# Substitutions in an antibody Fv against a bacterial SnoaL-like protein

The target is a bacterial SnoaL-like domain-containing protein: MAGTNIELIRSLYDAFARRDEEFIAAALDPEVEFHQTEQLPWGGHYKGFPEGVHAFFTKLRSHVDSRPEVERCWEAGDAVVVVGRTRGQVRASGKPFDVPIVVIWKIRNGKIISFEPFIDTPAMLEALAA

The starting Fv, numbered sequentially along each chain: VH: EVQLVQSGAEVKKPGASVKVSCKASGYTFTSYSTYWVRQAPGQGLEWIGEILHLLAEQNFNEKFKSRATLTVDTSTSTAYLELSSLRSEDTAVYYCARGRRLAYWGQGTLVTVSS VL: DIQMTQSPSSLSASVGDRVTITCKASQNIGDELAWFQQKPGKAPKGLIYSASTLHSGVPSRFSGSGSGTDFTLTISSLQPEDFATYYCQQSKSLPRTFGQGTKVEIK

Structure prediction before any mutation:
Amino acid sequence: MAGTNIELIRSLYDAFARRDEEFIAAALDPEVEFHQTEQLPWGGHYKGFPEGVHAFFTKLRSHVDSRPEVERCWEAGDAVVVVGRTRGQVRASGKPFDVPIVVIWKIRNGKIISFEPFIDTPAMLEALAA
Amino acid sequence: EVQLVQSGAEVKKPGASVKVSCKASGYTFTSYSTYWVRQAPGQGLEWIGEILHLLAEQNFNEKFKSRATLTVDTSTSTAYLELSSLRSEDTAVYYCARGRRLAYWGQGTLVTVSS
Amino acid sequence: DIQMTQSPSSLSASVGDRVTITCKASQNIGDELAWFQQKPGKAPKGLIYSASTLHSGVPSRFSGSGSGTDFTLTISSLQPEDFATYYCQQSKSLPRTFGQGTKVEIK
């Protein structure tokens, strides 16, 4: 579809909600990069698919069970900016969290090449401290 | 060629546990989920649970959640289902399948629970 | 839980017949429905996903249609190898649930 990068990203969030790994995998460029603040236990720079992306989710899920939620999104050049929530539970404590997050997704030729979340890090760290 | 090869038939007594393996080949194991399904003799199909390899998550049918353990060994591309506290009604053929689209299934593993 | 109800439970047909099997979901599942075939003593085989998309290698005589709650599998001209049990399965919600099956028998 020559439509919009925003349609890809909206479909991606829908795929996350229904756990459609096949859609998610097809949307990712083999050289995709995931960037998360190193202040979080799952922080770092994860390169490539499937290895880097799998490593990111493995580390994330060792600390939290979470689901993303979109509140607003718009295109900004080759990026889609998503403002929303990450909601879930800390695995070690069971403590619930509901934390605001902004994600910058970059797309090239209909494939995701970059994922960079900007989470409310103090709030996330407070939940993890339980 | 996509293949899912399961471990052989098992005979167990009530109260025992069984561990069924499912070795995948011909695809990127960590890019697809693995479903576990069973079929009692002469019955329909019942979803037990799934491993979402890429997202590193697991989901279970509540009926099995307390007795089922799903694990993986990514170095051998093998998924495992362990079902504990077996009862006679657990007698069934147990299948693994690749992904929510259900294109590819293992050959099945008959687990017979009898005293 | 989303209940999946297939109709009919069984049918008898001859080679060359057009066969139609329906699957009804108790809630809206969009297009998140799969169809698969199982012969006695054999592993199931996927036919259709996303309600209407054929898996690679599946003969074109198989087709799927529907969305929401009402879905149909059609075999346009039944072949000897098509005598089997057919199941639908929804993947919209947890737990994943199956229809009870439709057995297609030789007349």

Every structure and effect reported here rests on a computed prediction of the interface, not on measurement.

Step 1. We begin with heavy L54F and L55Y, and the design ranks far worse than the start, which remains our reference, the best design so far. Both CDR-H2 leucines make backbone hydrogen bonds to target E21, and between them they cover target F16, I24, A25, F49, V53 and F57. After the change, heavy F54 lies against target V53, H54 and F57, heavy Y55 lies against target R19 and R61, and neither bonds to E21. The larger rings seem unable to settle together where the leucines sit.

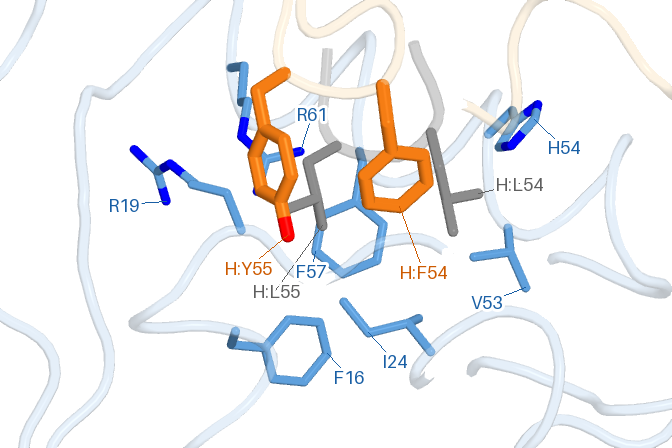
Heavy L54F and L55Y near target F16, I24, V53, F57 and R61, with old side chains in gray, new ones in orange and target residues in blue. Only one of the repeated predictions is pictured each time, with dashes for its possible hydrogen bonds; the discussion ignores those that don't recur across predictions.

Step 2. With heavy R101H and light G30N, predicted binding is about the same, so the reference stands. Heavy R101 rests against target E22, whereas the histidine has no lasting contact, and light position 30 has none either way. That arginine contact looks dispensable.

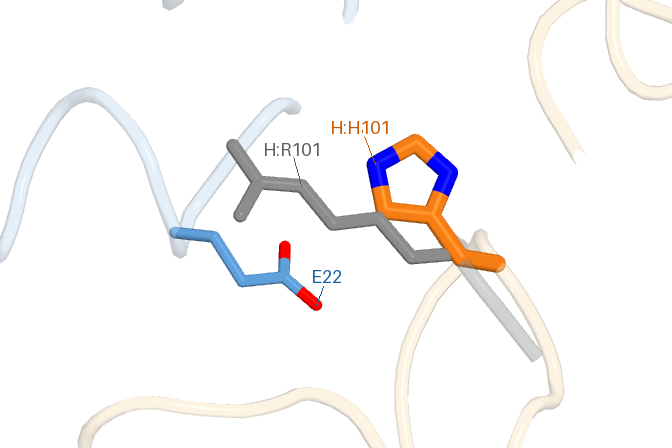
Heavy R101H beside target E22.

Step 3. Heavy Y32L and G99N come next, and the pair outperforms the reference in silico. Heavy Y32, in CDR-H1, leans on target E22, which heavy G99, in CDR-H3, only grazes. Neither replacement holds a steady contact, and heavy E57 loses its salt bridge to target R61. The contacts do not explain the gain. Both substitutions enter the reference.

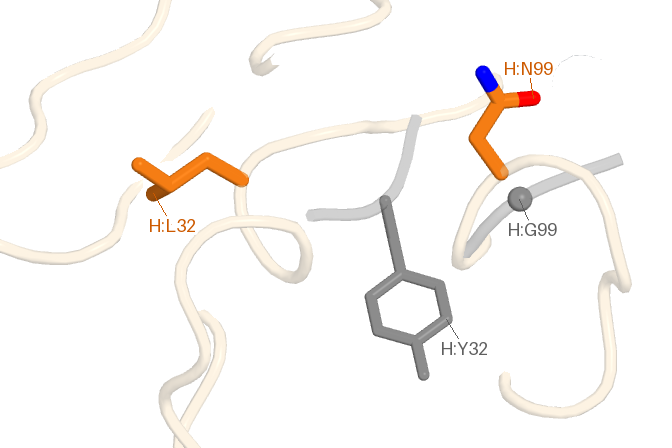
Heavy Y32L and G99N, with the old binder laid onto the new pose and no target residue near enough to draw.

Step 4. Heavy T30N with E57D ranks worse and is dropped. Heavy T30 touches target E21 and E22, but the asparagine does not. At heavy 57, aspartate preserves the salt bridge to target R19 but, being a carbon shorter, no longer lies along that side chain. Either loss of packing could account for the result.

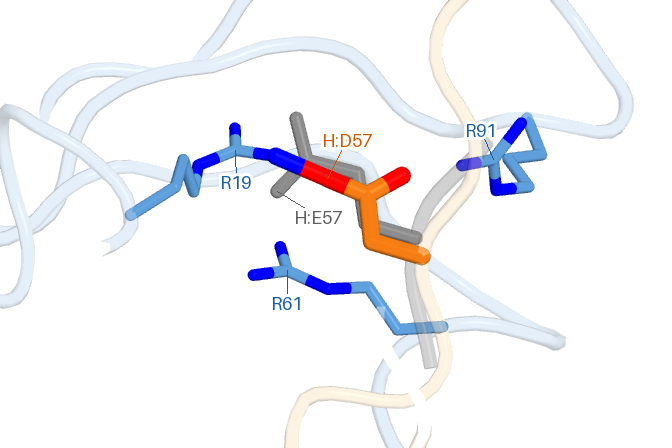
Heavy E57D among target R19, R61 and R91.

Step 5. With heavy L54E and R100E, predicted binding is much weaker, and neither is kept. Heavy 54 leaves the nonpolar patch of target I24, A25 and F49 to form a salt bridge with target R61. Heavy R100 packs against target R18 and D20 and bonds to the R18 backbone, while glutamate there puts a negative charge beside D20. An uncovered hydrophobic patch and charge repulsion are both plausible costs.

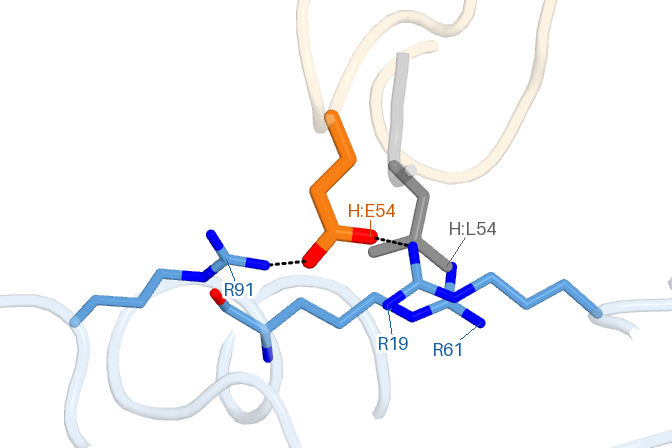
Heavy L54E with target R19, R61 and R91, the old binder laid onto the new pose.

Step 6. Heavy H53Y and light L33F rank about level with the reference, which stays as it is. Heavy H53 makes backbone hydrogen bonds to target E21 and H54. The tyrosine retains the bond to H54 and adds packing against target P50 and H54, apparently an even trade. Light 33 has no regular contact before or after.

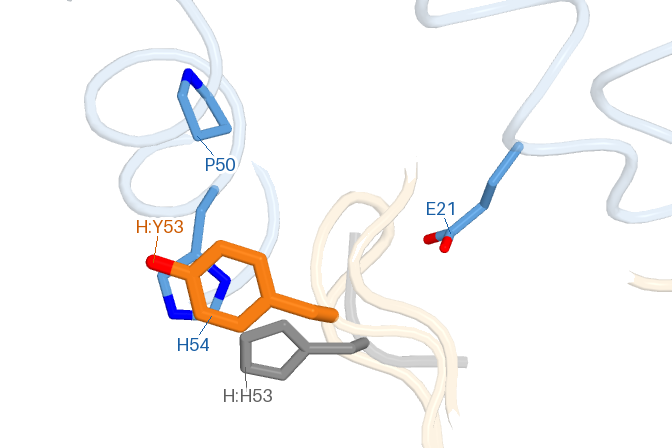
Heavy H53Y near target E21, P50 and H54.

Step 7. The design carrying heavy L54W and R98W underperforms in silico by a wide margin and is set aside. Tryptophan at heavy 54 keeps the leucine's partners and adds target V53, although heavy L55 loses touch with target R19. Heavy 98 has no steady contact in either form. The contacts leave so large a drop unexplained; crowding at 54 or a disturbed base of CDR-H3 might be responsible.

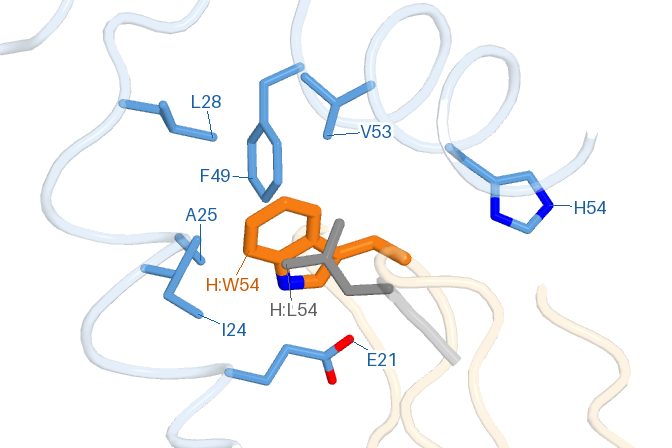
Heavy L54W among target E21, I24, A25, F49 and V53.

Step 8. Heavy S33G, L54M and A56P together rank far worse, leaving the reference unchanged. Heavy G33 still bonds to target E21, now through the backbone, and methionine reproduces the leucine's contacts. Proline stays on target F57 and T58, but its neighbor, heavy L55, comes away from target I24 and F57. Since proline restricts the backbone, it may reshape the loop, though this step cannot separate the three substitutions.

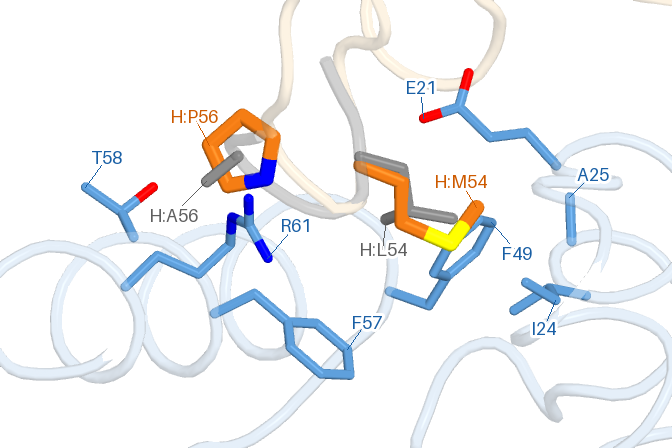
Heavy L54M and A56P with target I24, F49, F57, T58 and R61.

Step 9. Heavy L52V and light S50T leave predicted binding essentially unchanged and are not carried forward. The shorter valine reaches target R19 but no longer E21, and light 50 loses a faint touch on target R18. Heavy H53 and L54 give up their backbone bonds to target E21, while heavy L32 gains contact with it and heavy T28 and L54 meet target P50. These shifts may offset each other.

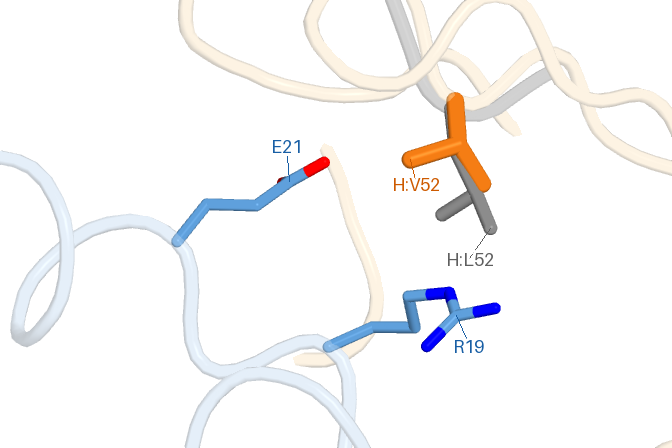
Heavy L52V beside target R19 and E21.

Step 10. Heavy L54S, A56E and N59Q rank far worse and are discarded. In the reference, heavy L54 covers the nonpolar patch, heavy A56 fits against target F57, T58 and R61, and heavy N59 brushes target R19. The variant cannot be placed reliably on the target, so there are no new contacts to read. Making two nonpolar contact residues polar is a reasonable suspect.

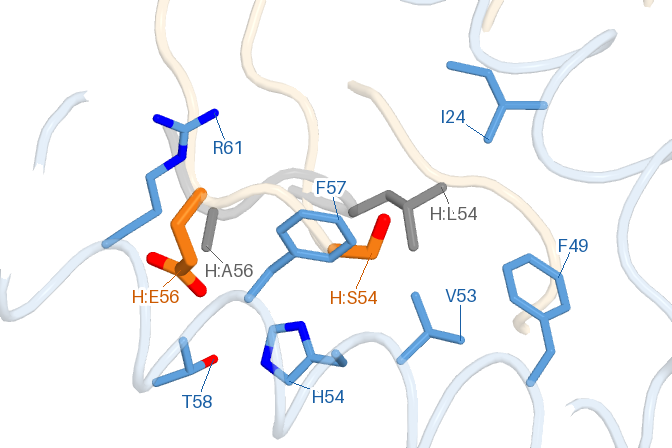
Heavy L54S and A56E with target I24, F49, F57, T58 and R61.

Step 11. Heavy R101K with light D31Q performs about equally in silico, and the reference holds. The salt bridges from heavy R101 to target D20 and from light D31 to target R18 both disappear. Meanwhile light E32 pairs with target R18, and heavy R100 gains a backbone bond to target E22. Neighbors seem able to compensate in this charged region.

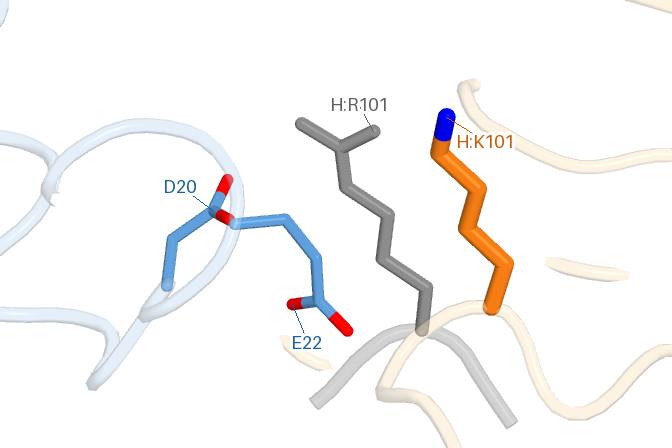
Heavy R101K near target D20 and E22.

Step 12. With heavy F29Y, H53Y and R100Y, predicted binding is stronger, and all three join the reference. Heavy 29 lets go of target P50 and H54, while heavy Y53 now lies against target H54. Heavy Y100 still covers target R18 and D20, exchanging a bond to the R18 backbone for a backbone bond to target E22. A neutral ring may suit this spot because it offers a broad surface without placing a positive charge near R18. Heavy H53Y brings no gain in step 6, which hints at the other two substitutions without isolating either.

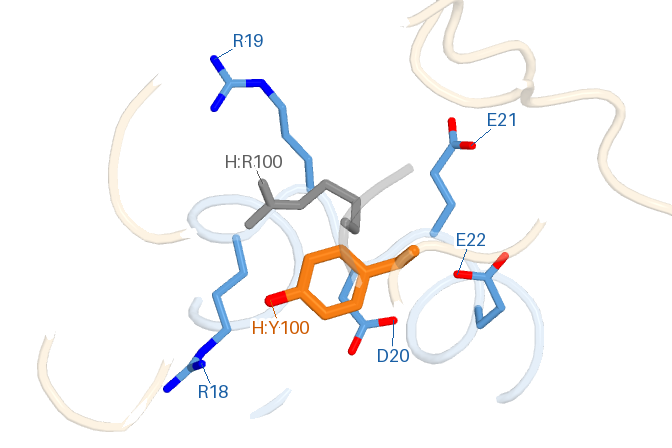
Heavy R100Y along target R18, R19, D20, E21 and E22.

Step 13. Heavy T30S and Y100P underperform the reference in silico and are not retained. Heavy 30 trades a marginal contact with target F49 for packing against target P50. Proline at heavy 100 touches only target E22, losing the backbone bond to it and the coverage of target R18 and D20. Heavy N99 also leaves E22. Proline has neither an amide hydrogen nor tyrosine's reach, which could explain the decline.

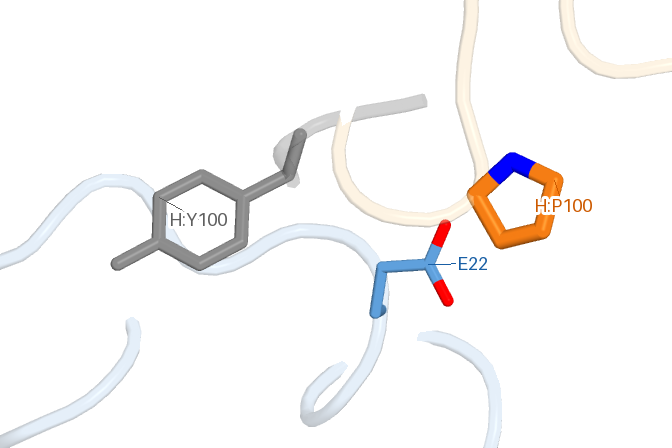
Heavy Y100P beside target E22, with the old binder laid onto the new pose.

Step 14. Heavy L54F paired with Y100I ranks worse, so the reference stays. Phenylalanine keeps the leucine's contacts with target E21, I24, F49 and V53, though heavy L55 parts from target R19. Isoleucine touches target D20 alone, without the R18 packing or the E22 bond. The visible losses are mainly at heavy 100, but the fit of the ring at 54 may also matter.

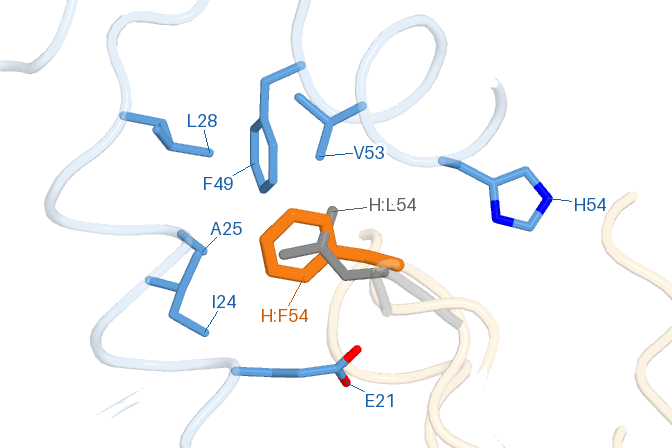
Heavy L54F among target E21, I24, F49 and V53.

Step 15. For heavy S33F, L54G and R101K, predicted binding is far weaker, and none goes forward. Heavy S33 hydrogen-bonds to target E21, which phenylalanine hardly reaches. Glycine at heavy 54 keeps its backbone bond but has no side chain to cover target I24, F49 and V53, and heavy L55 detaches from target E21. A new salt bridge from heavy K101 to target D20 comes with a like charge, target R18, close by. The losses around E21 and the nonpolar patch probably dominate.

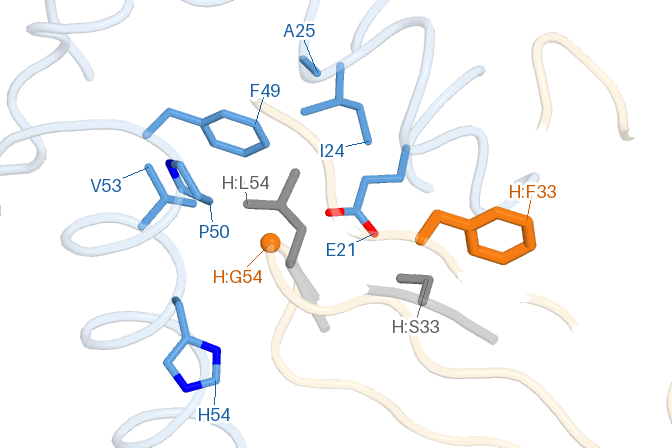
Heavy L54G and S33F with target E21, I24, F49 and V53.

Step 16. Heavy S33G and E57M rank better and become part of the reference. Glycine replaces the serine's hydrogen bond to target E21 with a backbone one, and heavy L32 now meets target E21 and E22. Methionine gives up salt bridges to target R19, R61 and R67 and lies against R19 and R61, while heavy E50 takes up the pairing with R19. Arginine has a hydrocarbon stem that can suit a flexible nonpolar partner, and glycine may let CDR-H1 approach more closely. Either could contribute. Heavy S33G also appears in step 8, so its company evidently matters.

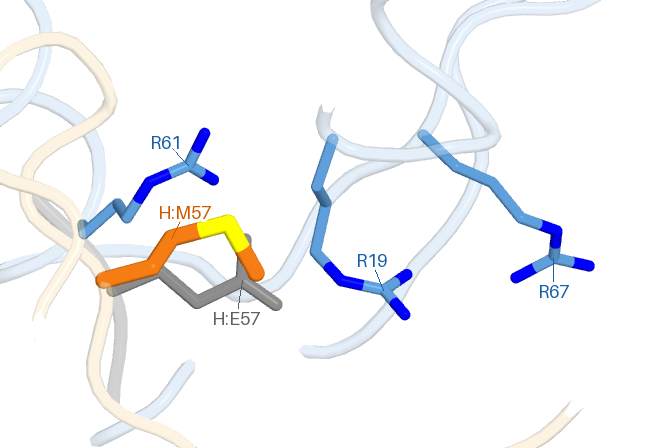
Heavy E57M among target R19, R61 and R67.

Step 17. Heavy L52Y, L54F and A56Q underperform heavily in silico, and the reference is unchanged. Heavy Y52 keeps target R19 and E21, heavy F54 exchanges target P50 and V53 for H54, and heavy Q56 adds contacts with target H54 and R61. However, the backbone bonds from heavy Y53 to target H54 and from heavy Y100 to target E22 are lost. Three larger side chains may push CDR-H2 out of its close fit.

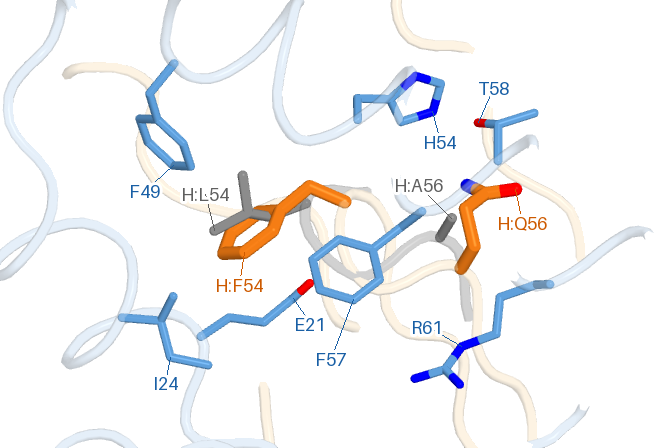
Heavy L54F and A56Q with target I24, F49, H54, F57 and R61.

The best design overall comes from step 16. It carries heavy F29Y, Y32L, S33G, H53Y, E57M, G99N and R100Y with the original light chain, ranks far better than the start, and has a confidently predicted interface.

Its sequence: VH: EVQLVQSGAEVKKPGASVKVSCKASGYTYTSLGTYWVRQAPGQGLEWIGEILYLLAMQNFNEKFKSRATLTVDTSTSTAYLELSSLRSEDTAVYYCARNYRLAYWGQGTLVTVSS VL: DIQMTQSPSSLSASVGDRVTITCKASQNIGDELAWFQQKPGKAPKGLIYSASTLHSGVPSRFSGSGSGTDFTLTISSLQPEDFATYYCQQSKSLPRTFGQGTKVEIK

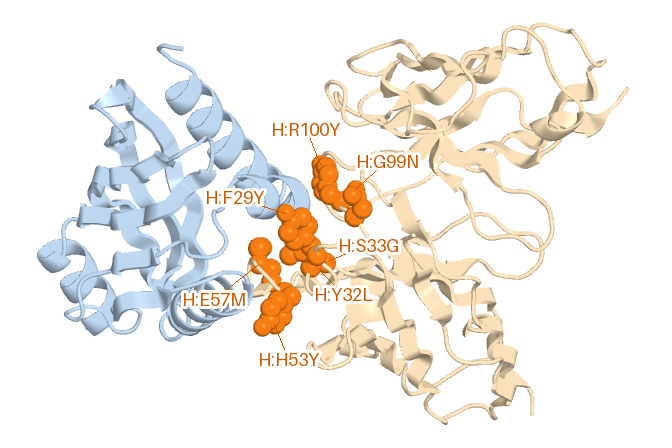
The whole final complex, with the target in pale blue, the binder in pale orange and side chains that differ from the start as orange spheres.

So what does this target want from a binder? The predictions favor a compact, nonpolar CDR-H2 tip. Heavy L54 covers target I24, F49, P50 and V53, heavy L55 covers target F16, I24 and F57, and the small heavy A56 fits against target F57 and T58. Backbone hydrogen bonds from heavy G33, L54 and L55 converge on target E21, and heavy Y53 rests on target P50 and H54.

On the charged surface nearby, the favored design uses neutral side chains with reach: heavy Y100 across target R18 and D20, with a backbone bond to E22, and heavy M57 along target R19 and R61, with heavy E50 supplying a countercharge. Heavy 101 and the light positions tried appear tolerant of the modest changes made there.

The predictions mainly discourage replacing heavy L54. Every design that does so ranks lower, whether the new residue is larger, smaller, charged or similar, although each also carries other substitutions. They likewise disfavor the combinations that add bulk or proline at the CDR-H2 tip, and those that put glutamate, proline or isoleucine at heavy 100.